Fitting a nanobody to a hydrogenase maturation protease

The edge of a beta strand poses a double chemical problem: its backbone offers hydrogen bonds that demand precise geometry, while its nonpolar side chains favor shelter from water. At this site on a bacterial hydrogenase maturation protease, aspartates lie close by as well, and charges are costly to bury without a partner. Every judgment of binding here, like every structure, comes from computation rather than experiment.

Target sequence: MMTSSPIGILGVGNLLLSDEGFGVHFIRYLNRRYTLPDQVAILDGGTSGIMLAPFIEDVRLLYVIDTVAVDAEPGSIHCFSEDDVRAGNIQARMSPHQVGLLEILDICRLRDKAPERVRMITVVPADLSTGIDLSARLRPKLAEVMATLTDLLAGENVFPQVKETVSRA

Starting nanobody: EVQLVESGGGLVQPGRSLTLSCAASGFLFRLKLYGWYRQAPGKQRELVAAIVLDFTQYADSVKGRFTISRDNAKNSIYLQMNSLRPEDTALYYCARTNNMNSLDFDVWGQGTQVTVSS

Predicted complex (target, then binder):
Amino acid sequence: MMTSSPIGILGVGNLLLSDEGFGVHFIRYLNRRYTLPDQVAILDGGTSGIMLAPFIEDVRLLYVIDTVAVDAEPGSIHCFSEDDVRAGNIQARMSPHQVGLLEILDICRLRDKAPERVRMITVVPADLSTGIDLSARLRPKLAEVMATLTDLLAGENVFPQVKETVSRA
Amino acid sequence: EVQLVESGGGLVQPGRSLTLSCAASGFLFRLKLYGWYRQAPGKQRELVAAIVLDFTQYADSVKGRFTISRDNAKNSIYLQMNSLRPEDTALYYCARTNNMNSLDFDVWGQGTQVTVSS
Repeated sequence: MMTSSPIGILGVGNLLLSDEGFGVHFIRYLNRRYTLPDQVAILDGGTSGIMLAPFIEDVRLLYVIDTVAVDAEPGSIHCFSEDDVRAGNIQARMSPHQVGLLEILDICRLRDKAPERVRMITVVPADLSTGIDLSARLRPKLAEVMATLTDLLAGENVFPQVKETVSRA
Repeated sequence: EVQLVESGGGLVQPGRSLTLSCAASGFLFRLKLYGWYRQAPGKQRELVAAIVLDFTQYADSVKGRFTISRDNAKNSIYLQMNSLRPEDTALYYCARTNNMNSLDFDVWGQGTQVTVSS
């Protein structure tokens, strides 16, 4: 068997609360703009919670895109390991999606099917009002988070390819 | 390299059944979304059925007659077509995407012809 590791990219969040939907917007951004190698699977966890456990159990590396409520500038990007998230001060500031994810990971770990590594790529929201669009502060962060993800994937010898434009003819 | 290879097409009489197969290569077969599309001459390609994990969906025109399924051990997707009609005549394609929530398919097979005529 080849030495490729199965990789999951999971976006979480609430699309109806402006920036809280960042993870969902990122999955759409990724899907629209990039072709990913076959060892990668993508899930919009904000709309398909029942698929979370099967998704998580089949990958060795899990990258989670979400927002985070830390004391930092809106739009700043913060990466956390699973251990970082389980530290007490971070757990007290987690969104409901992050709490639910940790509960699923705990269940997967009891089943001996948790990923080897979980990395959270998060952004501090600027606007949590009702709305389906990202704030002007967070919209450019889609590309910055993609750059961060690309660097992490390169460390695993995985290279997303920019999609070719649709044929003009 | 990911490839999808359809088989099982042919000429059948109306009212009969046919099973299409799609052999998929690549990683993470279980975590991909697969679909069957069809295209009749002069018509747009249309979704017939899709499957991800244990979840399925069907075009209204085939509900109750067609069943999509998969075999994870064989990395294969199937379309069981019952009660075939002349209007089911088309080139049938298997398709795949890495996104479990989207019908934006990015890998396509070459197709297998199904012809329903007396």

Numbering runs sequentially along each chain and follows no antibody scheme. At the start, the binder's CDR3 loop pairs with the target strand at I42, CDR1 spans target D38, A41 and D58, and CDR2 rests against target M51. Each trial modifies the incumbent, the best design so far, and is compared with it.

In trial 1, the binder is altered by L31->Y, F55->Q and M100->V. Its predicted grip on the target is thereby greatly loosened. Binder L31 had nestled against target A41, F55 and D58, binder F55 against target I50 and M51, and binder M100 against target L43 and F55. The variant has no reliable modelled placement. Disturbing three hydrophobic side chains plausibly spoils the fit, but no single swap can be blamed.

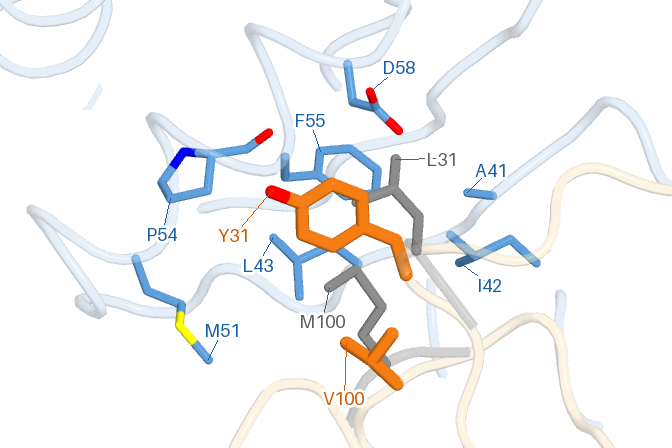
Binder L31->Y and M100->V near target A41, L43 and F55, with old side chains gray, new ones orange and target residues blue. The close-ups each come from a single predicted structure, whose polar contacts are dashed; the text counts only contacts that most of the models share.

Trial 2 tries L28->V and N101->D; binding drops sharply, per the model. Binder L28 had touched target P6, Q39 and V40, while binder N101 hydrogen-bonded to target S48 and the D44 backbone. The new contacts are too uncertain to read. Valine has less reach than leucine, and an aspartate beside target D44 might be repelled.

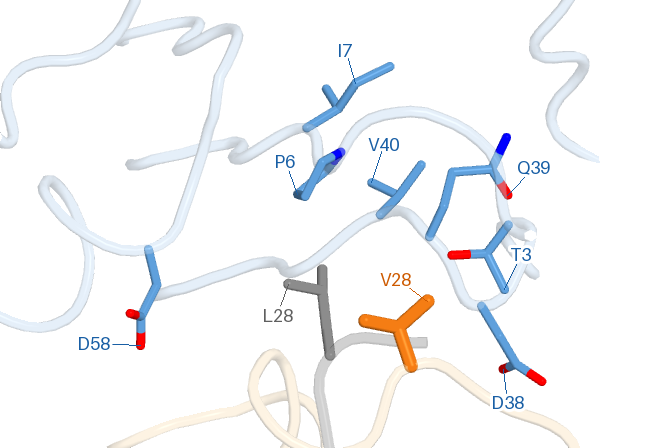
Binder L28->V near target P6, Q39 and V40.

Should trial 3's L53->V, N101->H and D104->M be adopted, the target is expected to be held far more weakly. At stake are binder L53's packing against target M51 and P54, binder N101's hydrogen bonds, and binder D104's bond to target N31. The model finds no convincing arrangement, so which change matters most stays open.

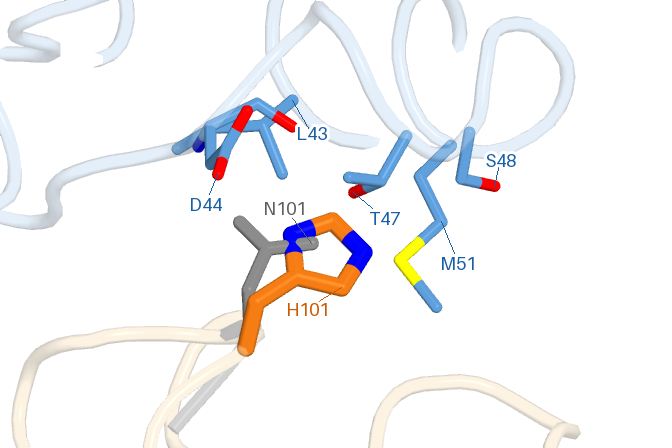
Binder N101->H near target D44, T47 and S48.

In trial 4, the R96->K and N99->V swaps boost predicted affinity, and both enter the incumbent. Lysine preserves the salt bridge to target D38. Valine meets target N31 and I42 as asparagine did, and its nonpolar surface may suit the isoleucine better, though neither swap is tested alone. Elsewhere, binder N101 gains a hydrogen bond to target T47, while binder K32 loses its salt bridge to target D38.

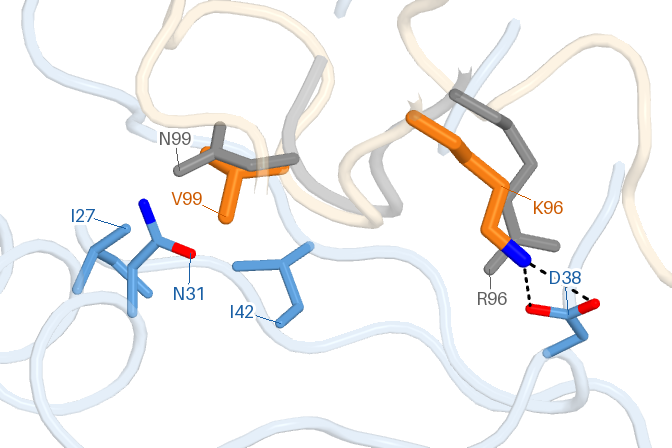
Binder N99->V and R96->K near target N31, D38 and I42.

Per the model, trial 5's T97->D probably impairs recognition of the target severely. Both side chains only graze target N31, and CDR1 trades some contacts for others, so the contacts do not explain the loss. One possibility is that a negative charge here unsettles CDR3 or is unwelcome near an acidic surface.

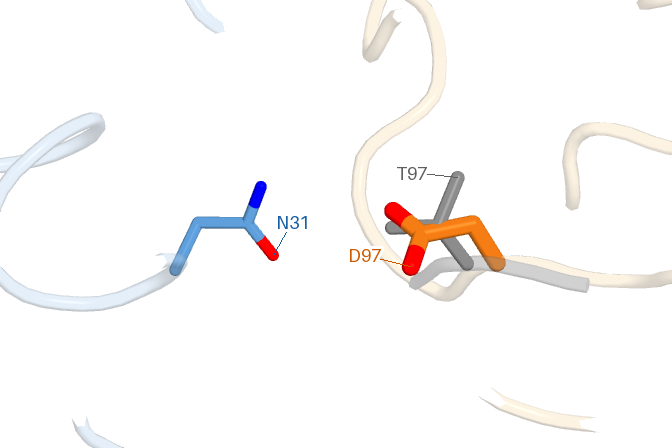
Binder T97->D near target N31.

In trial 6, L33->S and N98->Q in the binder, when compared with the incumbent, produce roughly equivalent predicted binding. Binder position 33 makes no lasting target contact either way. Binder N98 had hydrogen-bonded to the backbone of target L36, P37, V40 and I42. The longer glutamine bonds to target N31 and the Y34 and L36 backbone, and leans on I42. The incumbent stays.

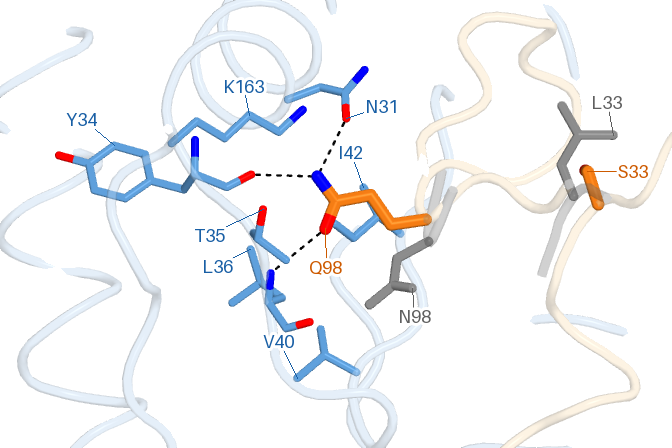
Binder N98->Q and L33->S, shown with target N31, Y34, L36 and I42.

In trial 7, the binder is altered by N98->Q alone. Its modelled grip is thereby tightened, and the swap is kept. Glutamine again reaches target N31, Y34 and L36 while lying against I42, suggesting that its extra methylene places the amide better. Comparison with trial 6 implies that L33->S cancels this benefit, perhaps by changing how the binder supports its loops.

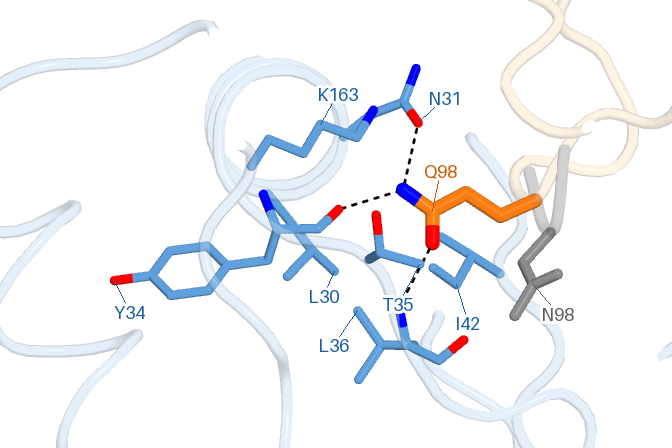
Binder N98->Q near target N31, Y34, L36 and I42.

Trial 8 tries F27->S, L31->G and N101->H; computed binding falls steeply. Serine gives up the phenylalanine's contacts with target S4, P6, D38 and Q39, and glycine scarcely reaches the patch that leucine covered. Histidine rests on target T47 and M51, without the hydrogen bond to the D44 backbone. The binder shifts position, plausibly because several anchors go at once.

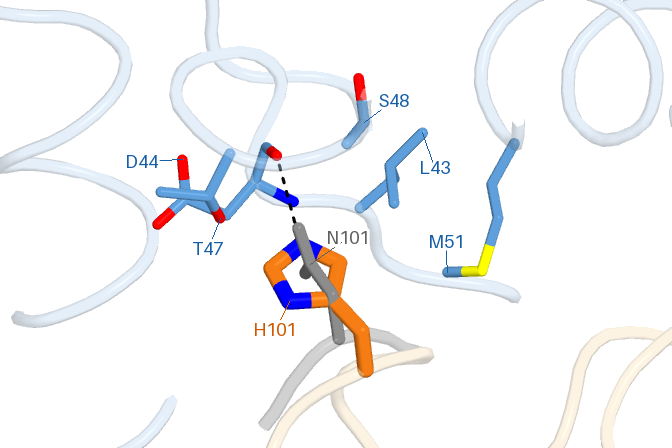
Binder N101->H near target D44, T47 and M51.

Should trial 9's G26->M and R30->G be adopted, the target is predicted to be held about equally tightly. Binder G26 only brushed target D38, and methionine finds no steady partner. Removing binder R30 removes a salt bridge to target D58, which therefore seems dispensable, although new bonds such as binder S25 to target D38 may compensate. Neither swap is kept.

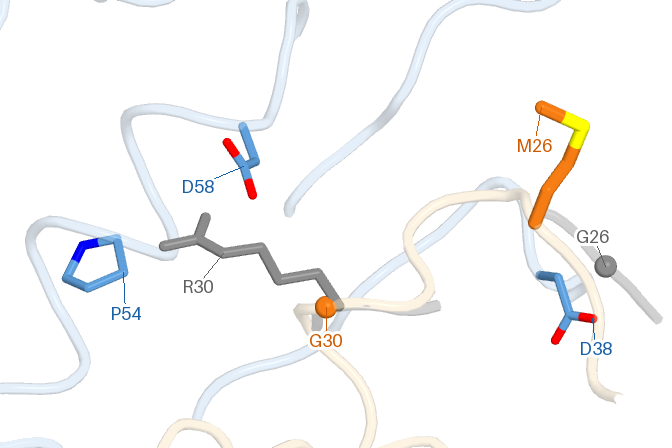
Binder R30->G and G26->M, shown with target D38, P54 and D58.

In trial 10, the M100->I swap compromises predicted affinity. Isoleucine retains the backbone pairing with target I42 and the packing against L43 and F55, but no longer reaches target M51. Hydrophobicity alone is apparently insufficient: the long, flexible methionine probably fits this patch better than a side chain that branches near the backbone.

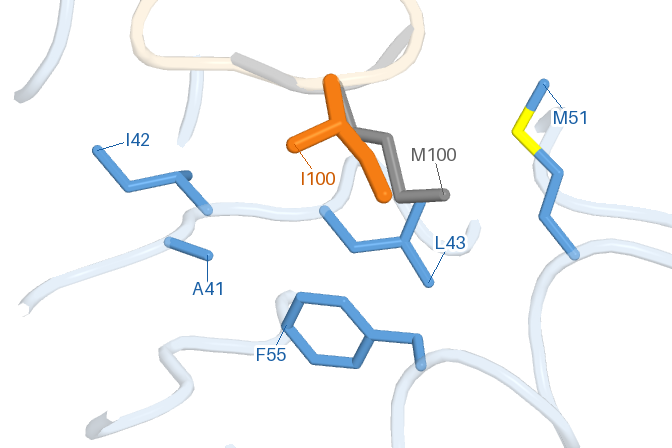
Binder M100->I near target I42, L43, M51 and F55.

Per the model, trial 11's G26->N, M100->W and N101->F probably impair recognition greatly. Binder G26 offered little contact, but M100 and N101 bonded to the target strand and packed against its L43 and M51. No trustworthy complex emerges for the variant. Two aromatic side chains may crowd the strand, and phenylalanine cannot reproduce an amide's hydrogen bonding.

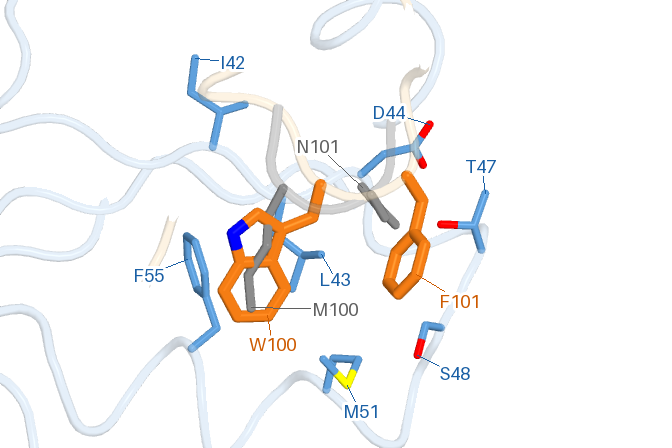
Binder M100->W and N101->F near target L43, D44, M51 and F55.

In trial 12, F27->L, L33->P and T97->S, when compared with the incumbent, produce tighter predicted binding, and all three carry forward. Leucine retains only target Q39 from the phenylalanine's broad footprint, and binder positions 33 and 97 still lack steady target contacts. The benefit may be indirect: binder Q98 gains backbone pairing with target I42, and binder D106 forms a salt bridge with target K163. The credit belongs to the combination.

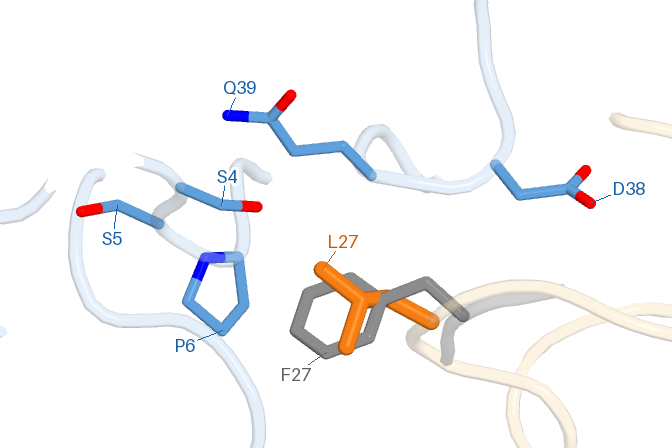
Binder F27->L, shown with target S4, P6, D38 and Q39.

In trial 13, the binder is altered by V99->L and N101->Y. Its predicted grip becomes much looser. Leucine adds a contact with target L43, but tyrosine lies against target L43 and I50 and forfeits asparagine's hydrogen bonds to T47 and the D44 backbone. Binder Q98 and M100 also lose packing, against target I42 and M51 respectively, suggesting that the added bulk disturbs the loop's seating.

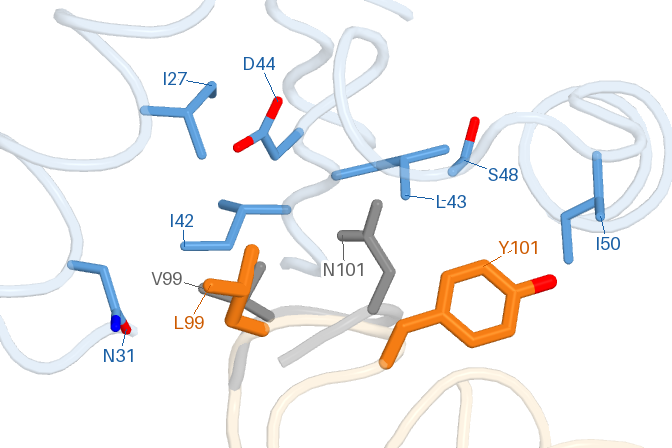
Binder N101->Y and V99->L near target I42, L43, D44 and I50.

Trial 14 tries L28->K, K96->Y and D106->W; binding plunges, per the model. Binder L28 had sat among target P6, V40, A41 and D58, a largely nonpolar setting that may disfavor lysine. The aromatic swaps remove the charges that paired with target D38 and K163. With no dependable structure for the variant, these remain candidate causes.

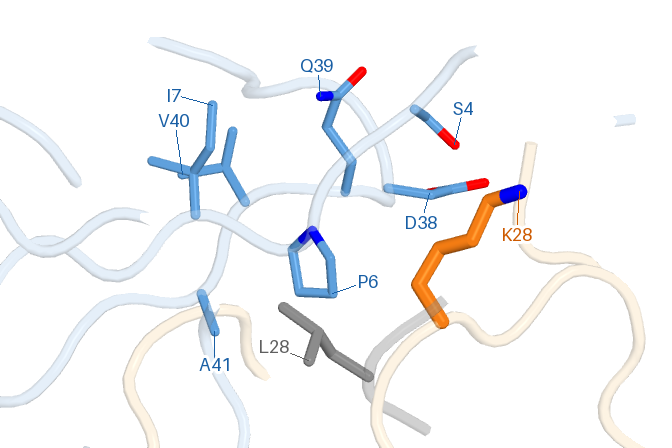
Binder L28->K near target P6, V40 and A41.

In trial 15, the Q98->N, V99->N and N101->T swaps heavily compromise computed affinity. Binder N98 keeps its bonds to target L36 and I42 but misses N31 and Y34, and binder N99 loses contact with target N31. Threonine touches target D44 without the former hydrogen bonds to it and T47. The loss plausibly reflects a thinner network all along CDR3.

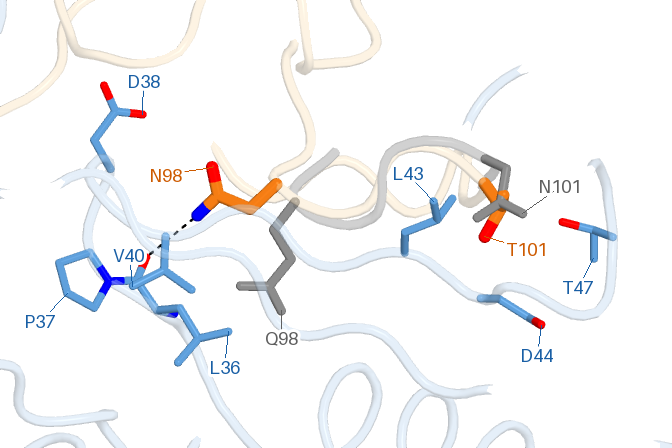
Binder Q98->N and N101->T near target L36, D44 and T47.

The best design overall comes from trial 12. It carries F27->L, L33->P, R96->K, T97->S, N98->Q and N99->V, and is predicted to bind far better than the start, with a confidently modelled interface.

Final nanobody: EVQLVESGGGLVQPGRSLTLSCAASGLLFRLKPYGWYRQAPGKQRELVAAIVLDFTQYADSVKGRFTISRDNAKNSIYLQMNSLRPEDTALYYCAKSQVMNSLDFDVWGQGTQVTVSS

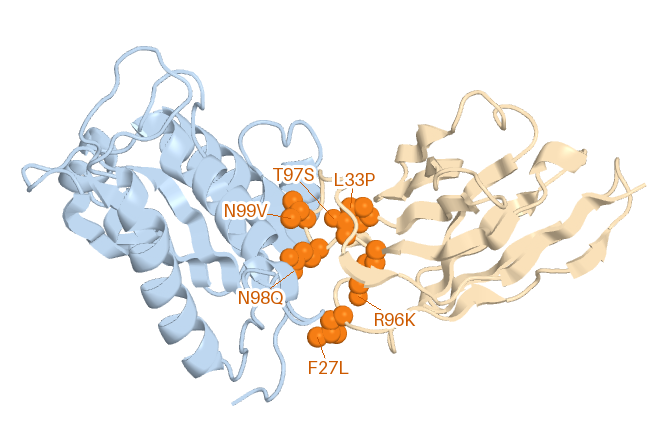
The final complex, with the target pale blue, the binder pale orange and side chains that differ from the start as orange spheres.

The predictions favor a binder whose positions 98 to 101 follow the target strand from I42 to D44. Single swaps support glutamine over asparagine at 98 and methionine over isoleucine at 100, apparently for their reach. Combined swaps point to a compact valine at 99 and a hydrogen-bonding asparagine at 101. Every design replacing that asparagine fares far worse, although it is never changed alone.

Around this core, the favored design has leucines at binder positions 28 and 31 covering target A41 and its surroundings, and hydrophobic side chains at 53 and 55 facing target M51 and I50. A positive charge at binder 96 meets target D38, and a negative one at 106 meets target K163, while binder positions 26 and 30 appear more forgiving. The predictions argue against aspartate at binder 97 and, more tentatively, against serine at 33, charge at 28 and aromatic bulk at 100 or 101.